User: What surface does my 90-residue minibinder cover on its target, a DUF1902 domain-containing protein from Rhodanobacteraceae?

Target: MRFVVSVEEGAVGWRVREGATGLAEGLTLAKAIKRARQLGSEHHERTGLAVTVELVIPEKSLLLAQHPHRSLEAAATA

Starting binder: SDEGLPPEEREENRRRRDMAKSRHHLRILLRIIEKLRARAPEEVTEFYARASEVLEQPEKVEEGIATLFRDYGISAEEVLAEVAAEEAAL

Computed backbone of the complex, before any changes:
């Protein structure tokens, strides 16, 4: 299972979503990035599941953070 | 001009300018990533982390972008010209 936290342009400022769930909106880009990275990190710490944090703009996305599943971290290190 | 506008309209104009500036900075960073992906794909993961930290500090974002150009050896003149051309085509 994988979680995606997204920062994207909203009608007013930037917004943070987790899947289809809106978590915050009307933010500056800096605040949206900070909030999204914190949420992604906290989810990974709590669950060990893979989490991707990304900034979405039309036709492109910028990866903000990537937290692989713990089992894949062990494999990558070996 | 914003002079004489109600406080709410003045803040909305500032927010609109901030979003345009943020989109400009994002286009620059994405262009650098395209060049890094072609030249040194192993550096892309680190660049993503640094770019997001730069964007988190809006008062220092231009200084941070300048440092990224320097640290990764990407021509600022080339990228800025390409971004300007891209924006002019919109």
């Amino acid at each position: 299972m994988r979680f995606v936290v997204s920062v994207e342009e909203g009608a007013v400022g930037w917004r943070v979503r987790e899947g289809a769930t809106g978590l915050a909106e009307g933010l500056t880009l800096a605040k949206a990035i900070k909030r999204a990275r914190q949420l992604g990190s906290e989810h990974h710490e709590r669950t060990g599941l893979a989490v991707t944090v990304e900034l979405v703009i039309p036709e492109k996305s910028l990866l903000l953070a990537q937290h692989p599943h713990r089992s894949l971290e062990a494999a990558a290190t070996a | 001009s914003d002079e004489g506008l109600p406080p709410e309209e003045r803040e909305e104009n500032r927010r609109r300018r901030d979003m345009a500036k943020s989109r400009h900075h994002l286009r620059i960073l994405l262009r650098i990533i395209e060049k890094l992906r072609a030249r040194a794909p192993e550096e892309v993961t680190e660049f993503y982390a640094r770019a997001s930290e730069v964007l988190e500090q809006p008062e220092k974002v231009e200084e941070g972008i300048a440092t990224l150009f320097r640290d990764y050896g990407i021509s600022a003149e080339e990228v800025l010209a390409e971004v300007a051309a891209e924006e002019a085509a919109l």

Advisor: It covers several strands and a neighbouring helix. The binder's first helix lies across target Glu9, Trp14, Leu55, Ile57, Lys60 and Leu62. Its second helix meets target Leu62 and Leu63, along with Ile33, Lys34 and Arg37 in the target's helix. All structures and binding effects here are computed, not measured.

User: Does mutating binder methionine 19 to valine favour or disfavour binding?

Advisor: It is predicted to do neither. In the first helix, both side chains rest against target Glu9, Gly13 and Trp14, so the smaller hydrophobic group seems sufficient. Met19 stays.

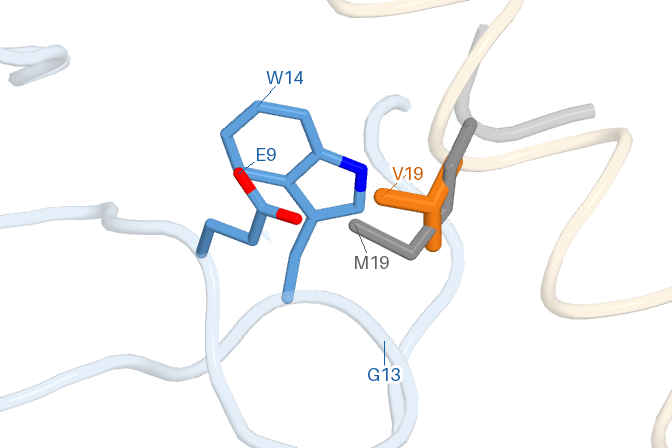
Methionine 19 to valine, with the old side chain in gray, the new one in orange, and target Glu9, Gly13 and Trp14 in blue. Here and below, any dashes link polar atoms that lie close in one sampled model; some don't hold up in repeat predictions, and the text doesn't count them.

User: How does leucine 30 to methionine with proline 58 to alanine rank against the start?

Advisor: The start is predicted to bind more strongly. Its first-helix Leu30 lies against target Ile57, Lys60 and Leu62, and its loop residue Pro58 against target Ala30. The variant cannot be placed reliably, and neither mutation can be blamed alone.

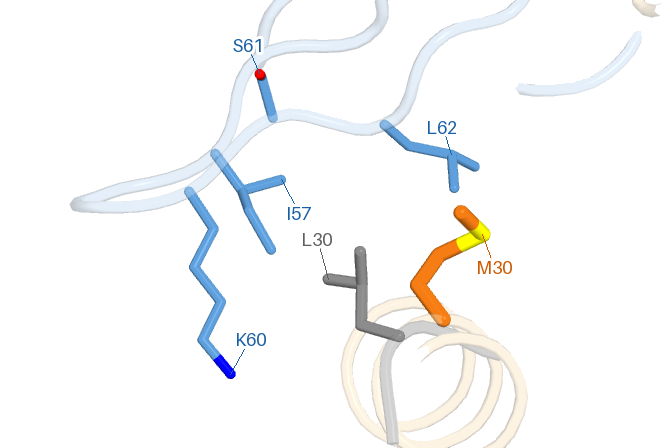
Leucine 30 to methionine, overlaid on the earlier pose beside target Ile57, Lys60 and Leu62.

User: Is arginine 23 to threonine a gain, a loss or neutral?

Advisor: Neutral, by prediction. This first-helix position trades a salt bridge with target Glu9 for a hydrogen bond to it, suggesting that a positive charge is dispensable. Arg23 stays.

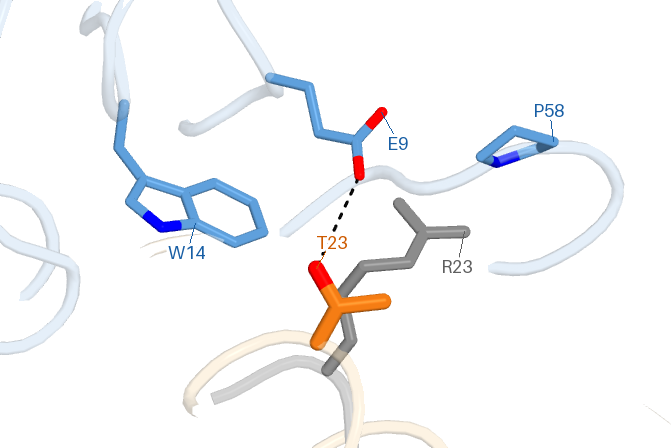
Arginine 23 to threonine, with target Glu9, Trp14 and Pro58.

User: Should I expect arginine 23 to asparagine with serine 52 to aspartate to boost binding?

Advisor: No, expect a decline. The arginine that pairs with target Glu9 is gone, and an acid enters the second helix where Ser52 grazes target Ile33, Arg37 and Leu64. No dependable pose emerges to show which matters.

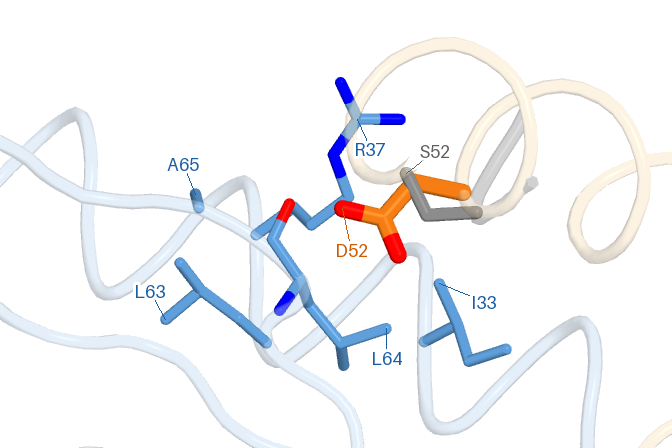
Serine 52 to aspartate, overlaid on the earlier pose near target Ile33, Arg37 and Leu64.

User: Does tyrosine 48 to alanine with glutamate 56 to methionine favour binding?

Advisor: The pair is predicted to favour it, making this the best design so far. In the second helix, Ala48 gives up most of tyrosine's contact with target Leu62 and Leu63. Met56 still meets target Ile33 and Lys34, and lies along target Arg37 where glutamate forms a salt bridge. That arginine now pairs with binder Glu53 and hydrogen-bonds to binder Ser52. Methionine may suit the nonpolar parts of this patch, but the two mutations' effects are not separated. Both carry forward.

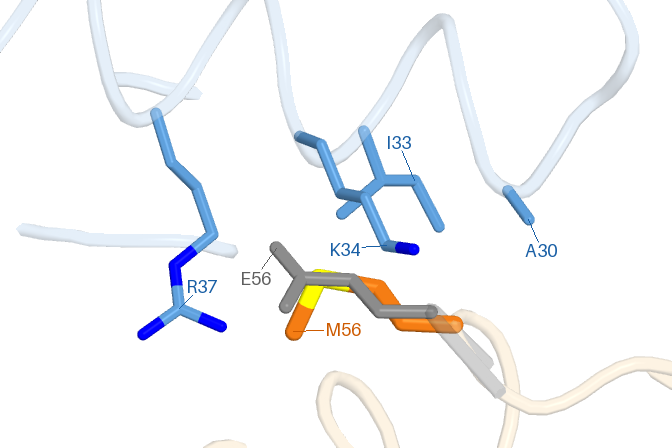
Glutamate 56 to methionine, with target Ala30, Ile33, Lys34 and Arg37.

User: Which binds more strongly, the serine 22 to tyrosine variant or the best design so far?

Advisor: The best design so far, by a wide predicted margin. Binder Ser22, in the first helix, sits against target Trp14. The variant has no trustworthy pose, perhaps because a ring cannot fit there.

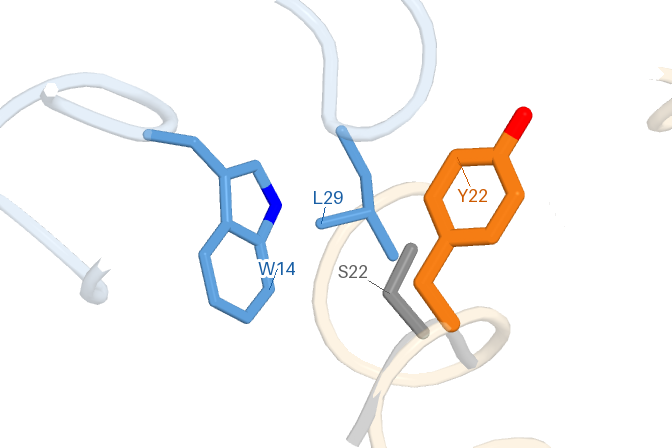
Serine 22 to tyrosine, overlaid on the earlier pose beside target Trp14 and Leu29.

User: How would you label alanine 48 to lysine: gain, loss or neutral?

Advisor: A predicted loss. Alanine only skims target Leu62 and Leu63, while lysine presses against Leu62. Placing a charge on that hydrophobic surface may cost more than the contact returns.

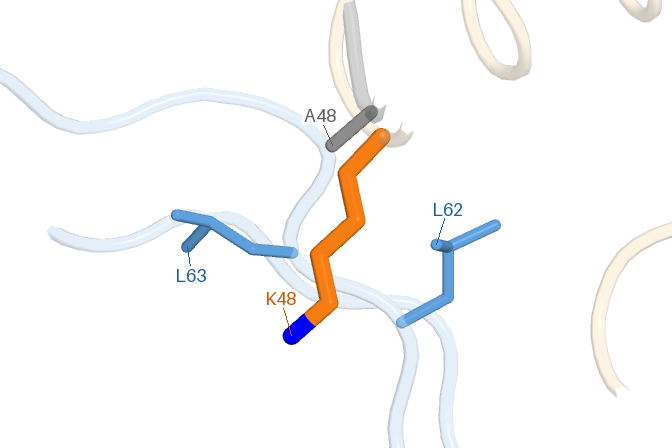
Alanine 48 to lysine, with target Leu62 and Leu63.

User: Should I expect a boost from serine 22 to arginine, arginine 23 to glutamate and alanine 48 to serine together?

Advisor: No, expect a steep decline. The variant cannot be positioned with confidence. Crowding of target Trp14 by Arg22 and repulsion of target Glu9 by Glu23 are both plausible, while Ser48 adds polarity near target Leu62 and Leu63. Their shares are unknown.

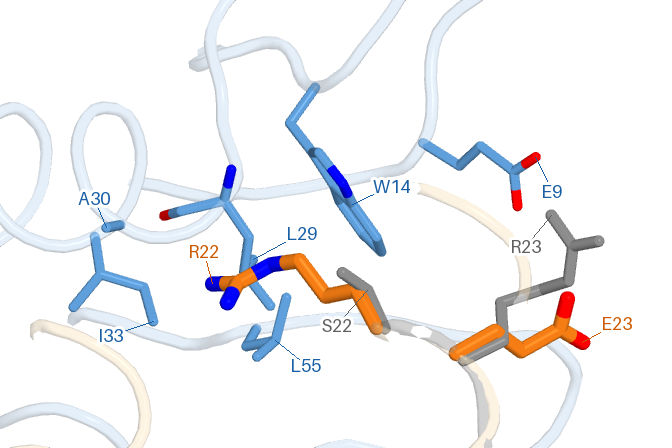
Serine 22 to arginine and arginine 23 to glutamate, overlaid on the earlier pose near target Glu9, Trp14 and Leu29.

User: Does methionine 56 to phenylalanine favour or disfavour binding?

Advisor: It strongly disfavours binding in the predictions. Methionine fits against target Ile33, Lys34 and Arg37, whereas phenylalanine yields no reliable arrangement. A rigid ring may be unable to follow that surface as a flexible chain can.

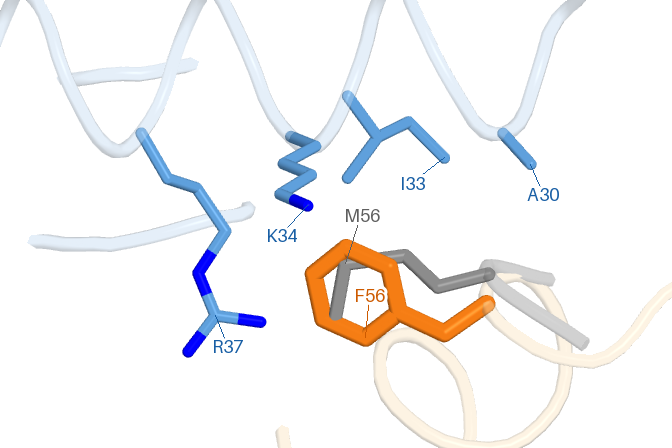
Methionine 56 to phenylalanine, with target Ile33, Lys34 and Arg37.

User: Rank arginine 23 to aspartate against the best design so far.

Advisor: The best design so far is predicted to bind far more strongly. The mutation replaces the salt-bridge partner of target Glu9 with another acid, and the pose becomes uncertain. Since neutral threonine is tolerated, repulsion is a likelier cause than the missing bridge.

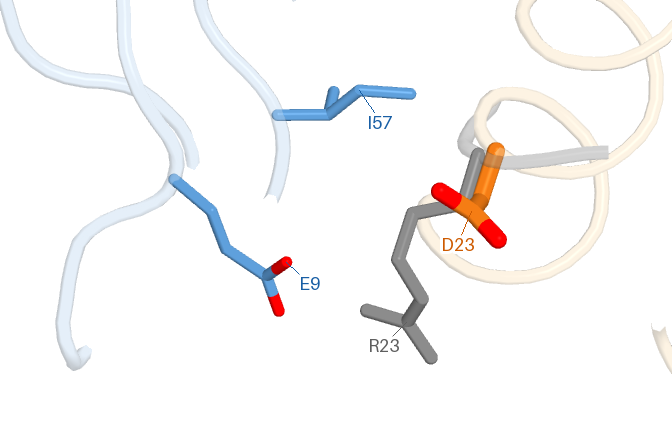
Arginine 23 to aspartate, overlaid on the earlier pose beside target Glu9 and Ile57.

User: Is leucine 26 to tryptophan a gain, a loss or neutral?

Advisor: Neutral, as modelled. In the first helix, tryptophan keeps leucine's contacts with target Trp14, Leu55 and Ile57, reaches Leu29 and hydrogen-bonds to Glu9. The binder shifts, however: its Ser22 gains a hydrogen bond to the backbone of target Leu29, while its Arg15 leaves target Val12 and its Leu30 leaves target Lys60. These and other exchanges seem to cancel, and Leu26 stays.

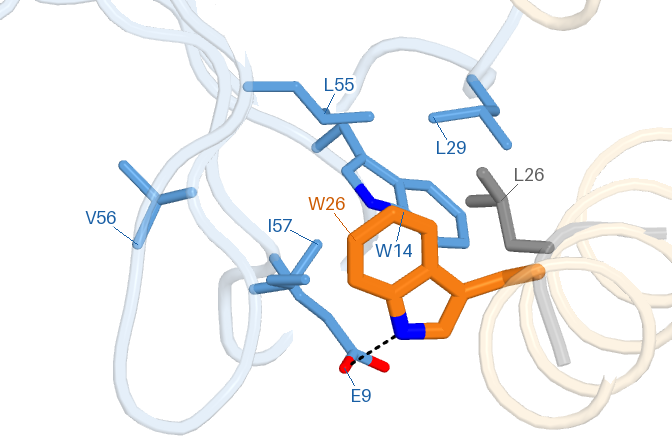
Leucine 26 to tryptophan, with the old binder overlaid on the new pose near target Glu9, Trp14, Leu29, Leu55 and Ile57.

User: Should serine 52 to threonine with leucine 55 to glutamate boost binding?

Advisor: No, expect no change. Thr52 rests against target Arg37 and Leu64 in place of serine's hydrogen bond to Arg37. Glu55, also in the second helix, keeps leucine's contact with target Ile33, and binder Leu26 picks up target Leu62. Added packing may offset the lost bond. Neither mutation is kept.

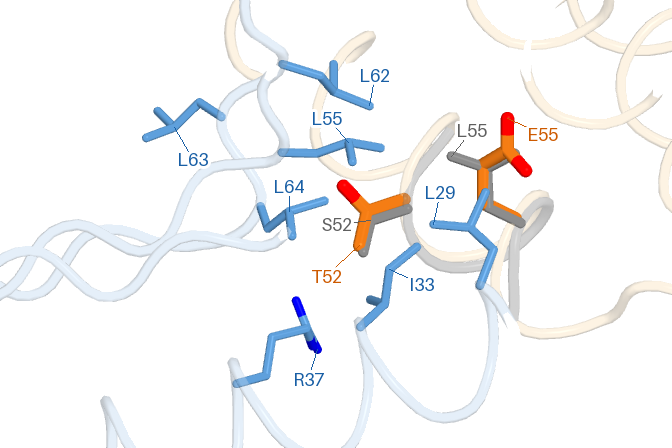
Serine 52 to threonine and leucine 55 to glutamate, with target Ile33, Arg37 and Leu64.

User: Does serine 22 to tryptophan with methionine 56 to tryptophan favour binding?

Advisor: The pair is predicted to disfavour it heavily. Large rings replace the serine beside target Trp14 and the methionine on target Ile33, Lys34 and Arg37, and no convincing pose results. Crowding would fit the single aromatic mutations at both positions.

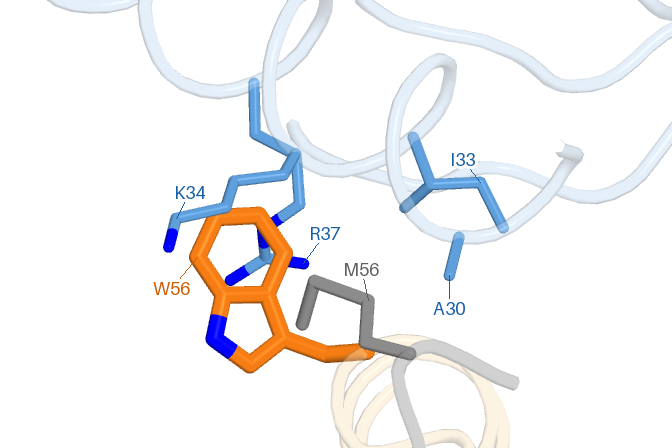
Methionine 56 to tryptophan, with target Ile33, Lys34 and Arg37.

User: How does leucine 26 to isoleucine rank against the best design so far?

Advisor: The variant appears far stronger in the predictions and becomes the best design so far. Ile26 keeps target Leu55 and Ile57 and exchanges Trp14 for Leu62, while binder Leu30 loses target Ile57. Branching nearer the backbone may suit these hydrophobic strands, though the contacts alone do not explain so large an effect.

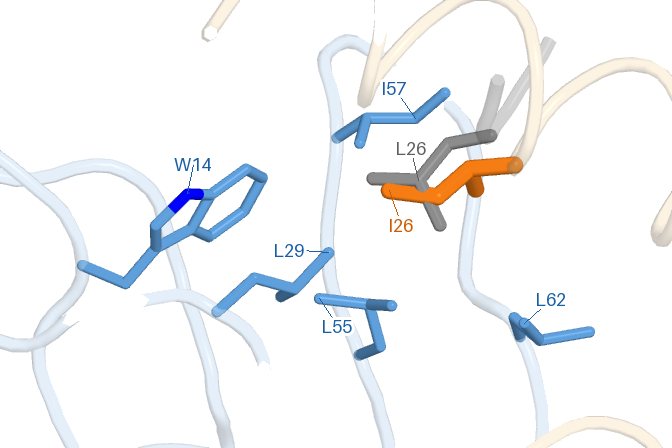
Leucine 26 to isoleucine, with target Trp14, Leu55, Ile57 and Leu62.

User: Gain, loss or neutral for arginine 15 to leucine, isoleucine 26 to glutamine and glutamate 34 to arginine together?

Advisor: A large predicted loss. All three lie in the first helix. Where Arg15 only brushes target Val12, Leu15 covers Val12, Gly13, Gly26, Leu27 and Thr28, and binder Glu12 and Asp18 gain contacts too. But Gln26 puts a polar amide against target Leu55 and Ile57 and loses Leu62, while Arg34 brings positive charge close to target Lys60, which glutamate lightly touches. Either could outweigh the extra contact.

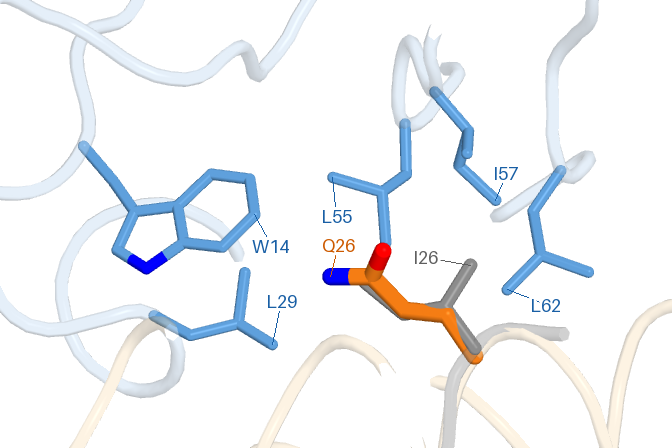
Isoleucine 26 to glutamine, with target Leu55, Ile57 and Leu62.

User: Should I expect alanine 49 to glutamate to boost binding?

Advisor: No, expect no change. Either residue at this second-helix position makes only glancing contact with target Arg37 and Leu64. Binder Ser52 gains a hydrogen bond to the backbone of target Leu64, without evident benefit. Ala49 stays.

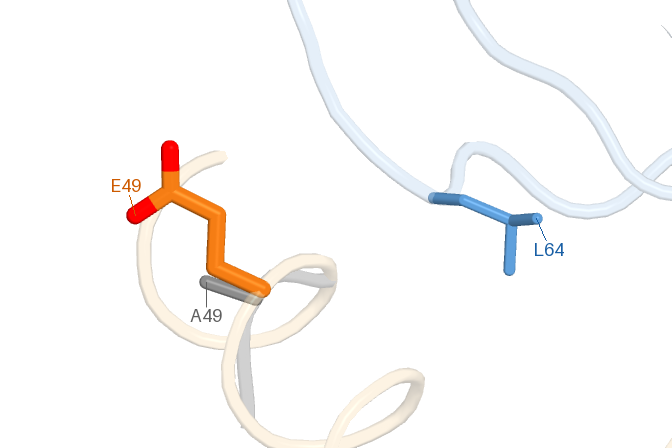
Alanine 49 to glutamate, with target Leu64.

User: Does arginine 27 to tryptophan favour or disfavour binding?

Advisor: It is predicted to disfavour binding. This first-helix tryptophan leans on target Ile57, which arginine scarcely reaches, and binder Ser22 gains contact with target Trp14. Binder Ile26 loses target Leu62, however, so the ring may disturb the neighbouring fit, though the contacts leave the cause unclear.

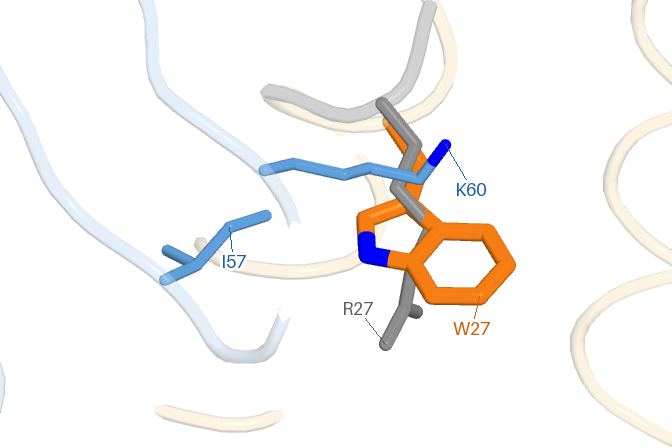
Arginine 27 to tryptophan, with target Ile57 and Lys60.

User: Rank binder isoleucine 33 to glutamine against the best design so far.

Advisor: The variant is predicted to be stronger and is carried forward. At this first-helix position, isoleucine hardly meets target Leu62. Glutamine lies against target Leu62 and Leu63 and hydrogen-bonds to the Leu63 backbone, so its amide probably satisfies an exposed polar group on the strand. Elsewhere, binder Ile26 exchanges target Leu62 for Leu29, binder Leu30 regains target Ile57, and binder Glu34 forms a salt bridge with target Lys60. Binder Pro58 leaves target Ala30.

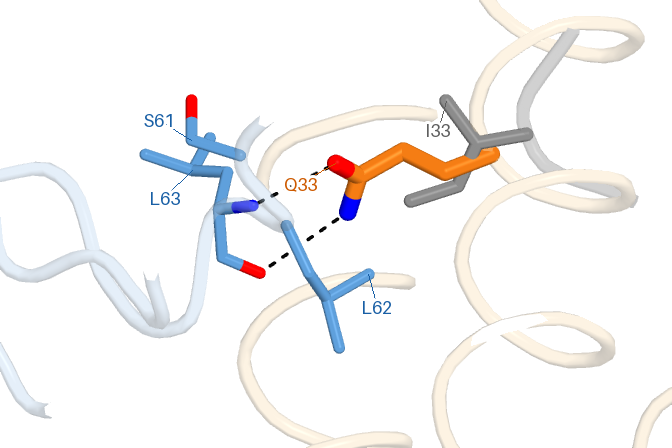
Isoleucine 33 to glutamine, with target Ser61, Leu62 and Leu63.

User: How would you label the binder variant combining arginine 23 to tyrosine, arginine 37 to glutamate and glutamate 86 to tryptophan?

Advisor: A predicted gain, and all three are kept. Tyr23 replaces the salt bridge to target Glu9 with a hydrogen bond and nestles against target Glu9, Trp14 and Ile57. Trp86, in the fourth helix, trades a salt bridge with target Lys60 for packing against Ile57 and Lys60. Binder position 37, in the first helix, goes from grazing target Leu63 to no consistent contact. The rings may cover more hydrophobic surface, but no single mutation can take the credit.

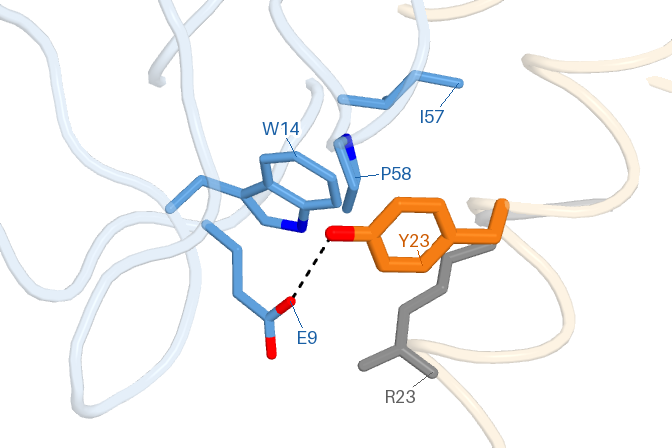
Arginine 23 to tyrosine, with target Glu9, Trp14, Ile57 and Pro58.

User: Which design is best overall?

Advisor: That last variant, which is predicted to bind far better than the start. It carries Tyr23, Ile26, Gln33, Glu37, Ala48, Met56 and Trp86.

Its sequence: SDEGLPPEEREENRRRRDMAKSYHHIRILLRIQEKLEARAPEEVTEFAARASEVLMQPEKVEEGIATLFRDYGISAEEVLAEVAAWEAAL

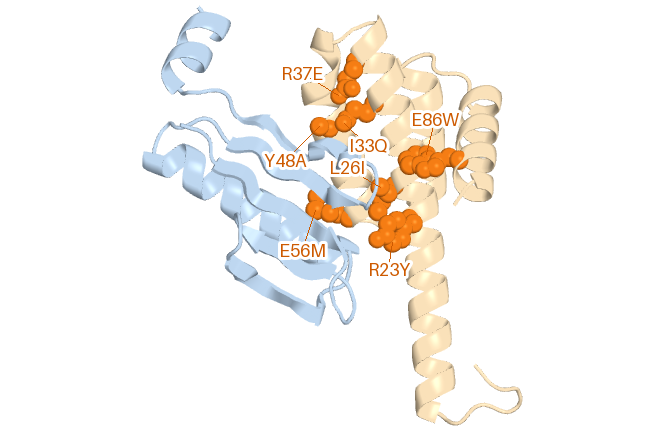
The final complex, with the target in pale blue, the binder in pale orange, and side chains that differ from the start as orange spheres.

User: What does this target want from a binder?

Advisor: The predictions favour a closely fitted hydrophobic centre with polar partners around it. On the strands, binder position 26 does best as isoleucine, which ends up against target Trp14, Leu29, Leu55 and Ile57, flanked by binder Met19, Leu29 and Leu30. Glutamine at binder position 33 reaches the backbone of target Leu63. Binder position 23 suits a hydrogen-bond donor for target Glu9, and binder Glu34 complements target Lys60.

On the target's helix, flexible binder Met56 covers target Ala30, Ile33, Lys34 and Arg37, while binder Ser52 and Glu53 give that arginine polar partners. The binder's Met56 and Ala48 are supported only as a pair, and its Tyr23, Glu37 and Trp86 only as a group.

The predictions argue against an acid at binder position 23, lysine at 48, and large rings at 22, 27 or 56. A polar residue at 26 and a positive charge at 34 are also suspect, though they appear only in combination. Matching shape and charge seems to count for more than simply adding contact.